Scientist: How does an antibody grip a patch of β-strands where acidic, basic and nonpolar side chains lie close together? That is the problem posed by this HTH LytTR-type domain-containing protein from Bacteroidota.

The target sequence is: MTTDLALEYIRGRACELCYGKEYTIRFRHFVLQPHESRMIDGHNQFFILVEPYCLIRVESATAIFDLSEDKANELEYEHRGTIVLLNQSVFLNHARFIQVIPKICTPCP

The starting antibody Fv is: VH: EVKLVESGGGLVKPGGSLKLSCTASGITLSKYYMSWVRQIPEKRLEWVASINEDGYAYYPDSVKGRFTISRDNVRNILYLQMSSLRSEDTALYYCARDLILDYWGQGTLVTVSS VL: DIVMTQAAFSNPVTLGTSASISCRSTKSVMDSDGDSYLYWYLQKPGQSPQLLIYQASNRFSGVPDRFSSSGSGTDFTLRISRVEAEDVGVYYCAQLYQLPLTFGGGTKLEIK

The two are predicted to dock like this:
């Protein structure tokens, strides 16, 4: 997902999740060594994968982004809870996100 | 209330196989990673396997190729299939919720001995 | 793999006094935002482990505020103020920064 589309998506999604307008965003950039895996604790918040690199797998318990040749089209950009990043390549690689953190659960008008 | 109950442990000979089960209540397994962690008596804890809802699994090198984690989301049961068992696999095997291991079962003992 | 190191025993403590338990990792478990993926578990006698502290400094639900944790990067300390008899057990640190997940060898808290 492009960064501009992600920002628009977040506004609508925050309303659905009872975040209202009281949330913060942070841009996150992870650098991974060849075949490195990394955990992210995304509980009580969500992460949107933006500007994805080739051969990066991103998954949570119920959502997967993977463009590898051996996978079906698994193109979910929103991840919550425990998140695992996997660099599937033999090169240094990157994963970029917008992290969305609620301040208080409030209904949208 | 989250409750995890392991079963299927026992005595097995080296080279043998055993299948462990973990029955869950108070949660829907498919919403979480689920994990197996083992404890050698009076020794450290060792992570053994984790699986997501889609069946993608992770293992340390010590068990990769010999152990298979799986789940039955309809029955809400987690499994660990162990094969080519060695004496160093003797341990108390715990089922735990998520990769952060925030809830644990009571454990089931696996003994690998001649 | 990231190796986690703990001493096997704490110094024995008197009930009502403070205890400290140390943990060291061979690689930094801190991300670029300064969050350390260091977790503490307590295993009471005859029980399974239970989560105490997540991400280095946050108490898990139901954990008394006499438990606190500090440190960053590679060096971490769990502190227990006003130690009670129910605090007896083995304390494990774990890194959940990367796979494989790895645990320290555990530190047994002893009462004089």
């Amino acid at each position: 997902m492009t960064t501009d589309l992600a920002l628009e998506y977040i506004r609508g999604r925050a309303c659905e999740l009872c975040y209202g307008k009281e949330y913060t965003i942070r841009f996150r950039h992870f650098v991974l060594q060849p075949h490195e895996s990394r955990m992210i604790d995304g509980h009580n918040q969500f992460f949107i994968l933006v500007e994805p690199y080739c051969l990066i797998r991103v998954e949570s318990a119920t959502a997967i982004f993977d463009l590898s040749e051996d996978k079906a089209n698994e193109l979910e950009y929103e991840h919550r809870g425990t998140i695992v990043l996997l660099n599937q390549s033999v090169f240094l690689n990157h994963a970029r996100f917008i992290q969305v953190i609620p301040k208080i659960c409030t209904p949208c008008p | 209330e989250v409750k995890l109950v392991e079963s299927g442990g026992g005595l097995v000979k080296p080279g043998g196989s055993l299948k462990l089960s973990c029955t869950a209540s108070g949660i829907t397994l498919s919403k979480y990673y689920m994990s197996w962690v083992r404890q050698i008596p009076e020794k450290r804890l060792e992570w053994v396997a984790s699986i997501n809802e889609d069946g993608y699994a992770y293992y340390p090198d010590s068990v990769k190729g010999r152990f298979t984690i799986s789940r039955d989301n309809v029955r809400n049961i987690l499994y660990l299939q162990m094969s080519s068992l060695r004496s160093e696999d003797t341990a108390l095997y715990y089922c735990a919720r998520d990769l952060i291991l925030d809830y644990w079962g009571q454990g089931t003992l696996v003994t690998v001995s001649s | 793999d990231i190796v986690m190191t703990q001493a096997a025993f704490s110094n024995p403590v008197t009930l009502g006094t403070s205890a400290s338990i140390s943990c060291r990792s061979t690689k930094s478990v801190m991300d670029s935002d300064g969050d350390s993926y260091l977790y503490w578990y307590l295993q009471k006698p005859g029980q399974s482990p239970q989560l105490l502290i997540y991400q280095a400094s946050n108490r898990f639900s139901g954990v008394p505020d006499r438990f606190s944790s500090s440190g960053s990067g590679t060096d971490f300390t769990l502190r227990i103020s006003r130690v009670e008899a129910e605090d007896v057990g083995v304390y494990y640190c774990a890194q959940l920064y990367q796979l494989p997940l790895t645990f320290g060898g555990g530190t047994k808290l002893e009462i004089k």

Colleague: It has to suit each stretch in turn, matching polar groups while covering the greasy ones. Every structure and outcome here is computed, and none is measured. HC and LC mark the antibody's heavy and light chains, each numbered sequentially, and the starting design is the current lead.

Scientist: HC D98, in CDR-H3, hydrogen-bonds to target H43 and T82. Would you expect HC D98P to help this binder engage the target?

Colleague: No, it should hinder engagement severely, so the lead stays. The variant has no reliable predicted pose. Proline cannot replace the carboxylate's hydrogen bonds, and it also restricts the backbone, so either lost polar contacts or a distorted loop could be responsible.

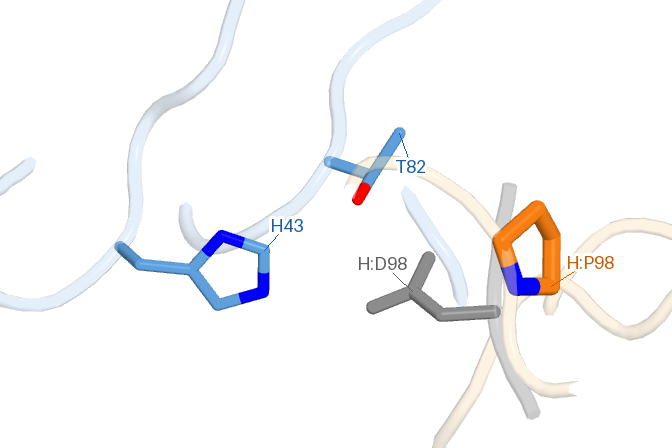
HC D98P is laid onto the earlier design's pose beside target H43 and T82, with the old side chain gray, the new one orange and target residues blue, as in all the close-ups. Dashes in these pictures mark polar contacts in a single prediction; the discussion ignores those that don't recur across predictions.

Scientist: Next door, HC L99 rests against target M39 and T82. Is HC L99M predicted to enhance binding?

Colleague: Yes, predicted binding improves, and this becomes the current lead. Methionine keeps those contacts and also reaches target V84. Its longer, unbranched side chain probably follows this largely nonpolar surface more easily than leucine does.

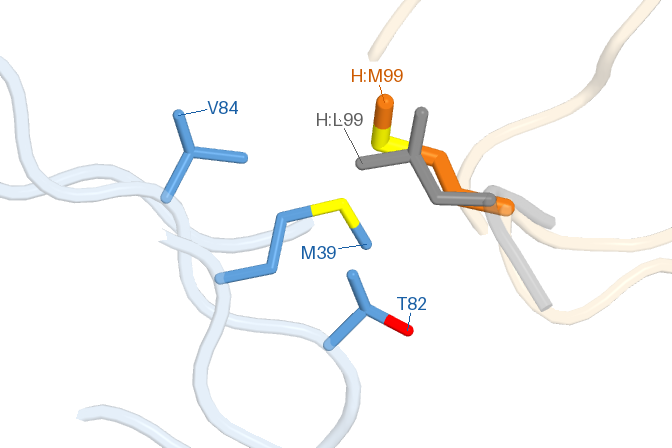
HC L99M is shown with target M39, T82 and V84.

Scientist: HC S30, in CDR-H1, grazes target T62. LC Y37, in CDR-L1, lies across target M39, I40 and D41 and hydrogen-bonds to the D41 backbone, while LC L101, in CDR-L3, contacts target M39. Going by the predictions, is HC S30Y with LC Y37N/L101F worth synthesizing if my goal is tighter binding?

Colleague: No, it is predicted to bind far worse, and the lead stands. No convincing pose emerges. Asparagine lacks the tyrosine's reach and broad face, while the added rings might crowd their surroundings, but I cannot assign the blame to any one replacement.

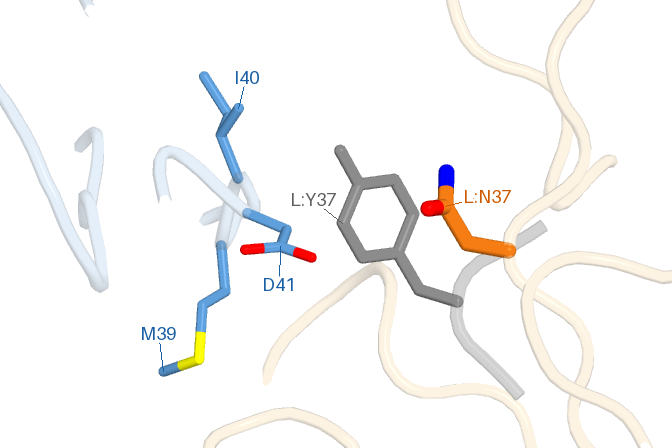
LC Y37N is shown with target M39, I40 and D41.

Scientist: In CDR-H2, HC Y56 leans on target R57, E59 and I64 and hydrogen-bonds to target E74. Does HC Y56S reduce the binder's predicted affinity?

Colleague: No, predicted affinity increases, and the serine is carried forward. It gives up the ring's packing and the bond to E74, but hydrogen-bonds to target R57 and E59. A small side chain may simply fit better beside these charged residues than a bulky ring.

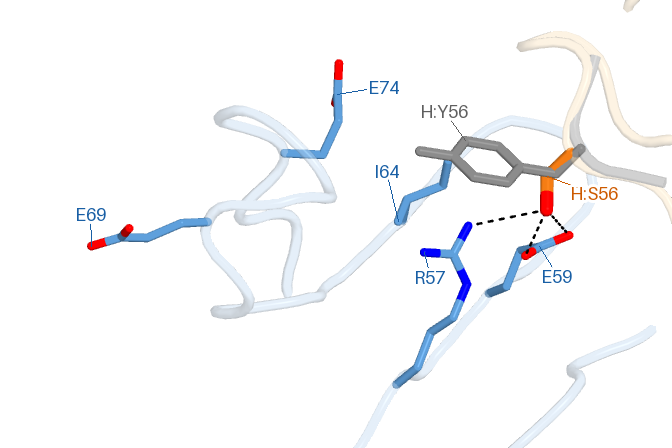
HC Y56S is shown with target R57, E59, I64, E69 and E74.

Scientist: In the same loop, HC E53 makes a backbone-to-backbone hydrogen bond with target A61 and touches target T62. HC D54 sits against target I64, near the like charge of target E76, and HC Y58 hydrogen-bonds to target E59 while covering it and V84. What would you expect from HC E53A/D54L/Y58H?

Colleague: Expect stronger binding, probably, and all three enter the current lead. HC A53 keeps the backbone bond, HC L54 spreads over target T62, A63 and I64, and HC H58 still bonds to target E59. The old ring's packing goes, as does that of HC Y33 on target E59.

Leucine plausibly suits this nonpolar patch better than aspartate, and shedding negative charge may ease repulsion from target E76. Still, the credit belongs to the group, since none of these replacements appears alone.

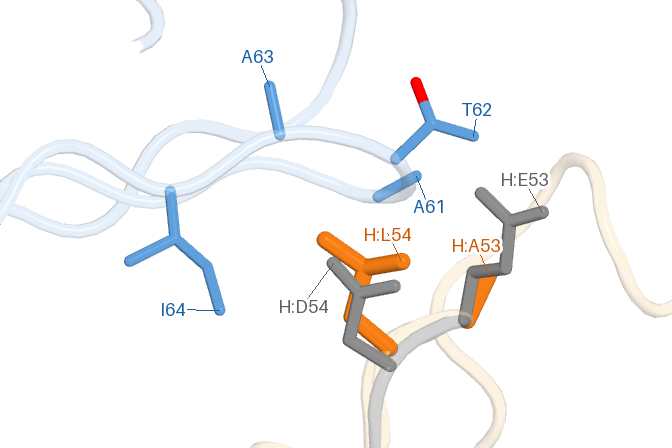
HC E53A/D54L is shown with target A61, T62, A63 and I64.

Scientist: LC L96, in CDR-L3, only brushes target M39. How does LC L96A stack up against the current lead on modelled binding?

Colleague: Roughly level in the prediction, so leucine stays. The alanine now settles against target M39, and so does LC L99. Small local adjustments seem to make up for the missing bulk.

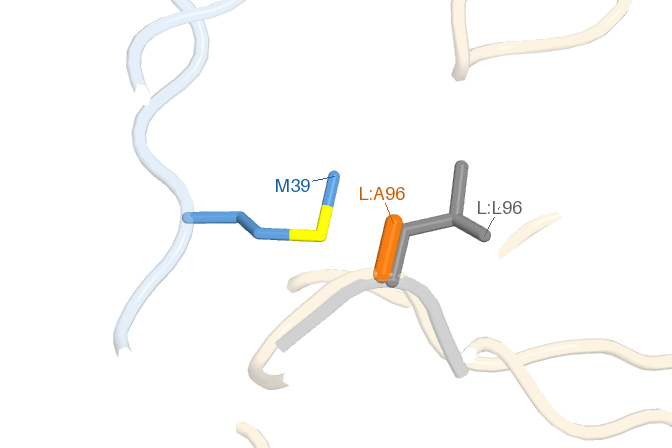
LC L96A is shown with target M39.

Scientist: HC Y32, in CDR-H1, has slight contact with target A61. HC L54 covers target T62, A63 and I64, and HC D98 still bonds to target H43 and T82. Would you expect HC Y32R/L54V/D98Y to help engagement?

Colleague: No, it should hinder it badly, and the lead is unchanged. The prediction yields no trustworthy pose. Losing HC D98 is a natural suspect, given the proline result, but the shorter valine or the new positive charge could also contribute.

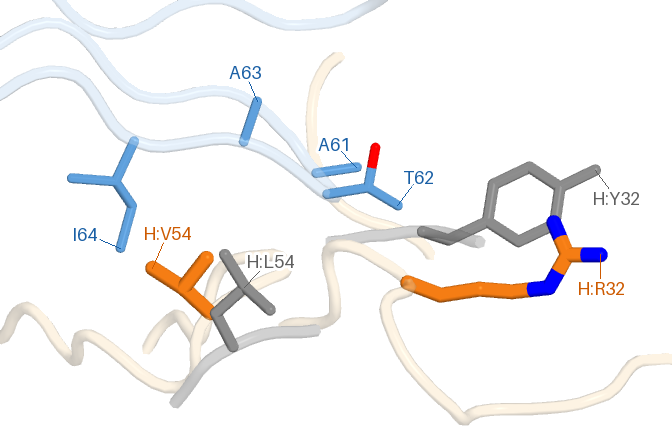
HC Y32R/L54V is laid onto the earlier design's pose beside target A61, T62, A63 and I64.

Scientist: HC K31, also in CDR-H1, skims target A61 and T62. Is HC K31E expected to enhance binding?

Colleague: No, predicted binding is essentially unaltered, and lysine is kept. Glutamate skims the same residues. These are uncharged and the contact is marginal, which probably explains why reversing the charge matters so little.

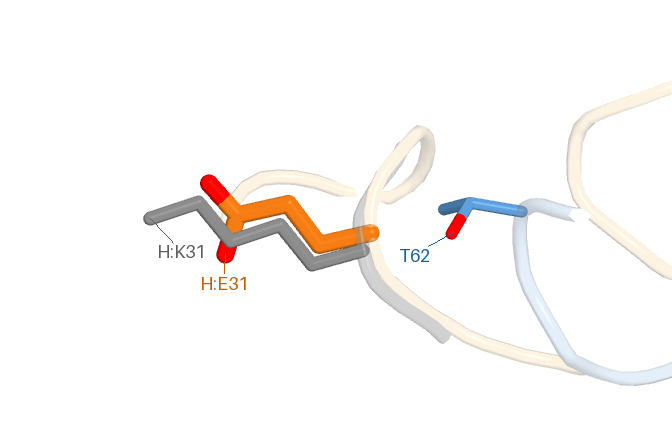
HC K31E is shown with target T62.

Scientist: HC Y33, further along CDR-H1, hydrogen-bonds to target E59 and lays its ring against target S60, A61 and T82. Do the predictions make HC Y33P worth synthesizing for tighter binding?

Colleague: No, it is predicted to bind worse, so tyrosine stays. Proline retains only a faint contact with target T82. CDR-H2 loosens too: HC N52 leaves target A61, HC A53 loses its backbone bond to that residue, and HC L54 lifts off target T62.

LC L96 gains packing on target M39 and LC L99 a backbone-to-backbone bond with target S37, but these do not compensate. I infer that the tyrosine both grips the target and helps seat the neighbouring loop.

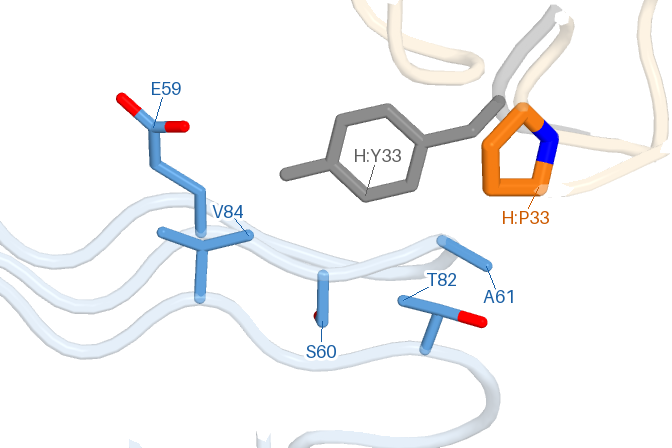
HC Y33P is shown with target E59, S60, A61, T82 and V84.

Scientist: HC S56 hydrogen-bonds to target R57 and E59. Does HC S56P reduce the computed affinity?

Colleague: No, predicted affinity seems steady, and the lead keeps serine. Proline loses those bonds and nestles against target I64 instead. Packing may substitute for hydrogen bonding here, or the earlier gain may owe more to removing tyrosine's bulk than to adding serine's hydroxyl.

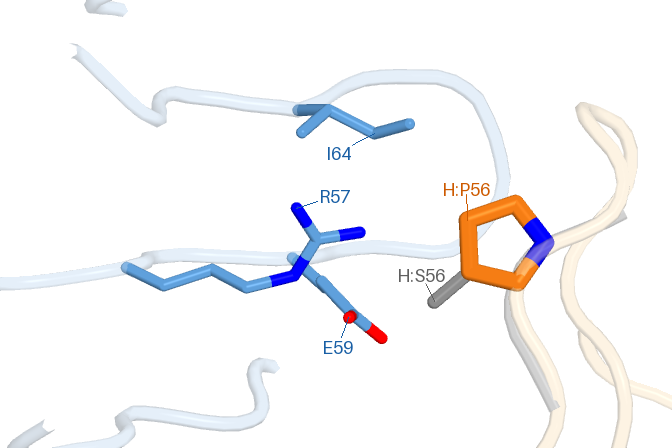
HC S56P is shown with target R57, E59 and I64.

Scientist: LC Y37 now rests on target I40 and D41 and bonds to the D41 backbone, with LC Y39 just reaching that aspartate. LC L99 lies against target S37 and hydrogen-bonds to it through its backbone. What would you expect from LC Y37M/Y39K/L99F?

Colleague: Expect weaker binding, likely, so none is carried forward. LC M37 only grazes target M39 and D41, LC K39 finds no lasting partner, and LC F99 shifts to target M39 and V84. Some packing appears elsewhere, but the hydrogen bonds from HC D98 to target H43 and LC Y97 to target R38 disappear, along with the salt bridge from LC D33 to target R26.

Methionine cannot supply the tyrosine's hydroxyl, and the interface seems to shift as a whole. Both designs that replace LC Y37 fare poorly in the predictions, though neither isolates it.

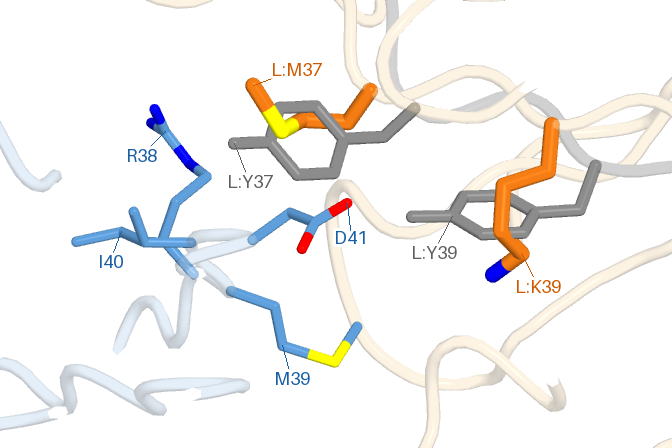
LC Y37M/Y39K is shown with target R38, M39, I40 and D41.

Scientist: HC S30 remains on the fringe of target T62, and LC D33, in CDR-L1, forms salt bridges with target R26 and R28. LC Y97, in CDR-L3, lies against target R38 and makes backbone hydrogen bonds with it and M39. How does HC S30G with LC D33G/Y97F compare with the current lead?

Colleague: Roughly level on predicted binding, so the lead holds. HC G30 still grazes target T62, and LC G33 trades the salt bridges for a backbone hydrogen bond to target R26. LC F97 loses the bond to target R38 but keeps the packing there and the backbone pairing with target M39.

The salt bridges and the tyrosine hydroxyl therefore look dispensable, perhaps because water competes for such polar groups. Gains and losses could also be cancelling.

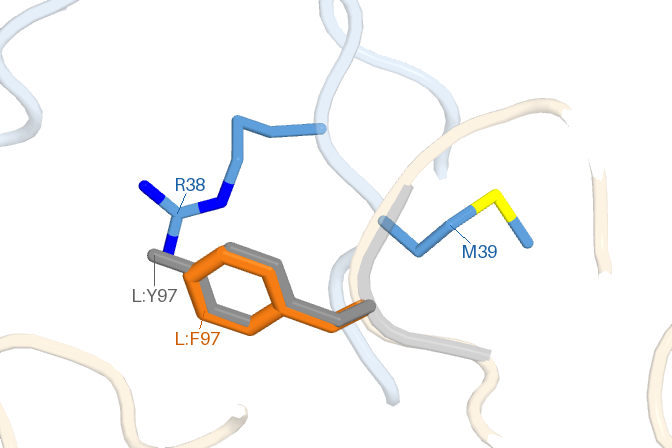
LC Y97F is shown with target R38 and M39.

Scientist: Back at HC Y33, the hydroxyl bonds to target E59 and the ring meets target S60, A61 and T82. Would you expect HC Y33R to help engagement?

Colleague: No, it should hinder engagement greatly, and tyrosine is retained. Arginine might seem a good partner for target E59, yet it makes no persistent contact with the target. Taken with the proline result, this suggests the position needs the shape of a ring bearing a hydroxyl, which a flexible cation cannot provide.

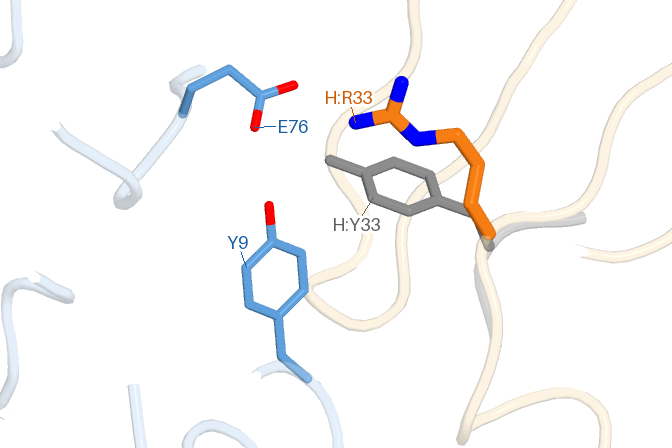
HC Y33R is shown with target Y9 and E76, with the earlier binder laid onto the variant's pose.

Scientist: LC S32, in CDR-L1, makes glancing contact with target H29. Does LC S32T enhance modelled binding?

Colleague: No, predicted binding is about the same, so serine stays. Threonine touches target H29 just as lightly, while LC D33 loses its salt bridge to target R26. That is another hint that this bridge contributes little.

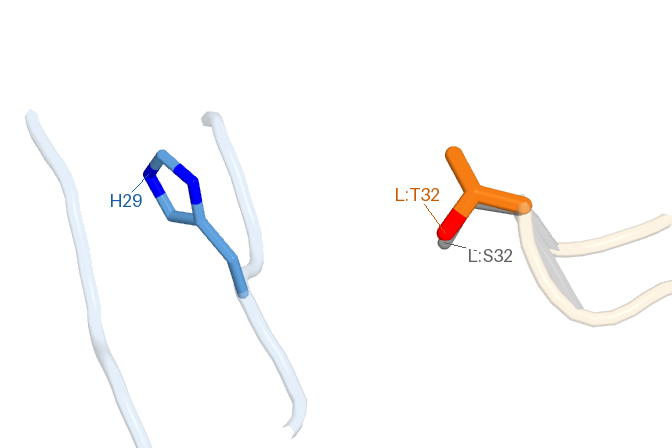
LC S32T is shown with target H29.

Scientist: With LC S32 still just touching target H29, is LC S32A predicted to give tighter binding, and so worth synthesizing?

Colleague: Probably not, as predicted binding looks unchanged, and the lead stays. Alanine has no stable contact with the target. Since adding a methyl and removing the hydroxyl are both tolerated, this side chain seems peripheral.

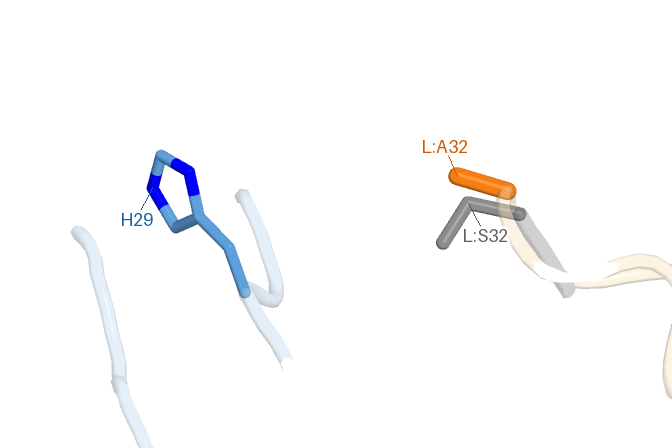
LC S32A is shown with target H29.

Scientist: Which design comes out best overall?

Colleague: The one carrying HC E53A/D54L/Y56S/Y58H/L99M, with the light chain unchanged. It is predicted to bind far better than the starting design, and its interface is modelled with confidence.

Its sequence is: VH: EVKLVESGGGLVKPGGSLKLSCTASGITLSKYYMSWVRQIPEKRLEWVASINALGSAHYPDSVKGRFTISRDNVRNILYLQMSSLRSEDTALYYCARDMILDYWGQGTLVTVSS VL: DIVMTQAAFSNPVTLGTSASISCRSTKSVMDSDGDSYLYWYLQKPGQSPQLLIYQASNRFSGVPDRFSSSGSGTDFTLRISRVEAEDVGVYYCAQLYQLPLTFGGGTKLEIK

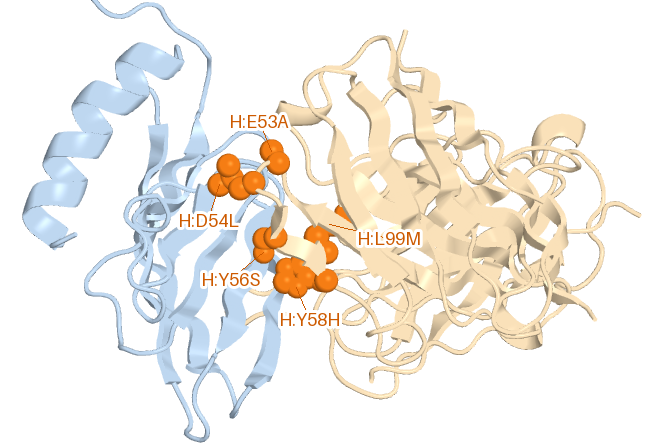
The whole final complex is shown with the target pale blue, the binder pale orange and the side chains that differ from the start as orange spheres.

Scientist: So what does this target want from a binder?

Colleague: The predictions favor tyrosine at HC 33, bonding to target E59 and packing beside A61, and aspartate at HC 98, bonding to target H43 and T82. They favor a flexible hydrophobic residue at HC 99 against target M39 and T82, and a compact one, serine or proline, at HC 56. As a set, HC A53, L54 and H58 suit the stretch from target E59 to I64, combining backbone pairing, nonpolar cover and hydrogen bonding.

On the light chain, they support keeping LC Y37 against target I40 and D41, and an aromatic residue at LC 97 over target R38, although that evidence comes from combined replacements. HC 31, LC 32 and LC 96 tolerate the changes tried without a predicted gain. Above all, the predictions argue against proline at HC 33 or HC 98, and against giving up the HC Y33 ring for a positive charge, even with an acidic target residue close by.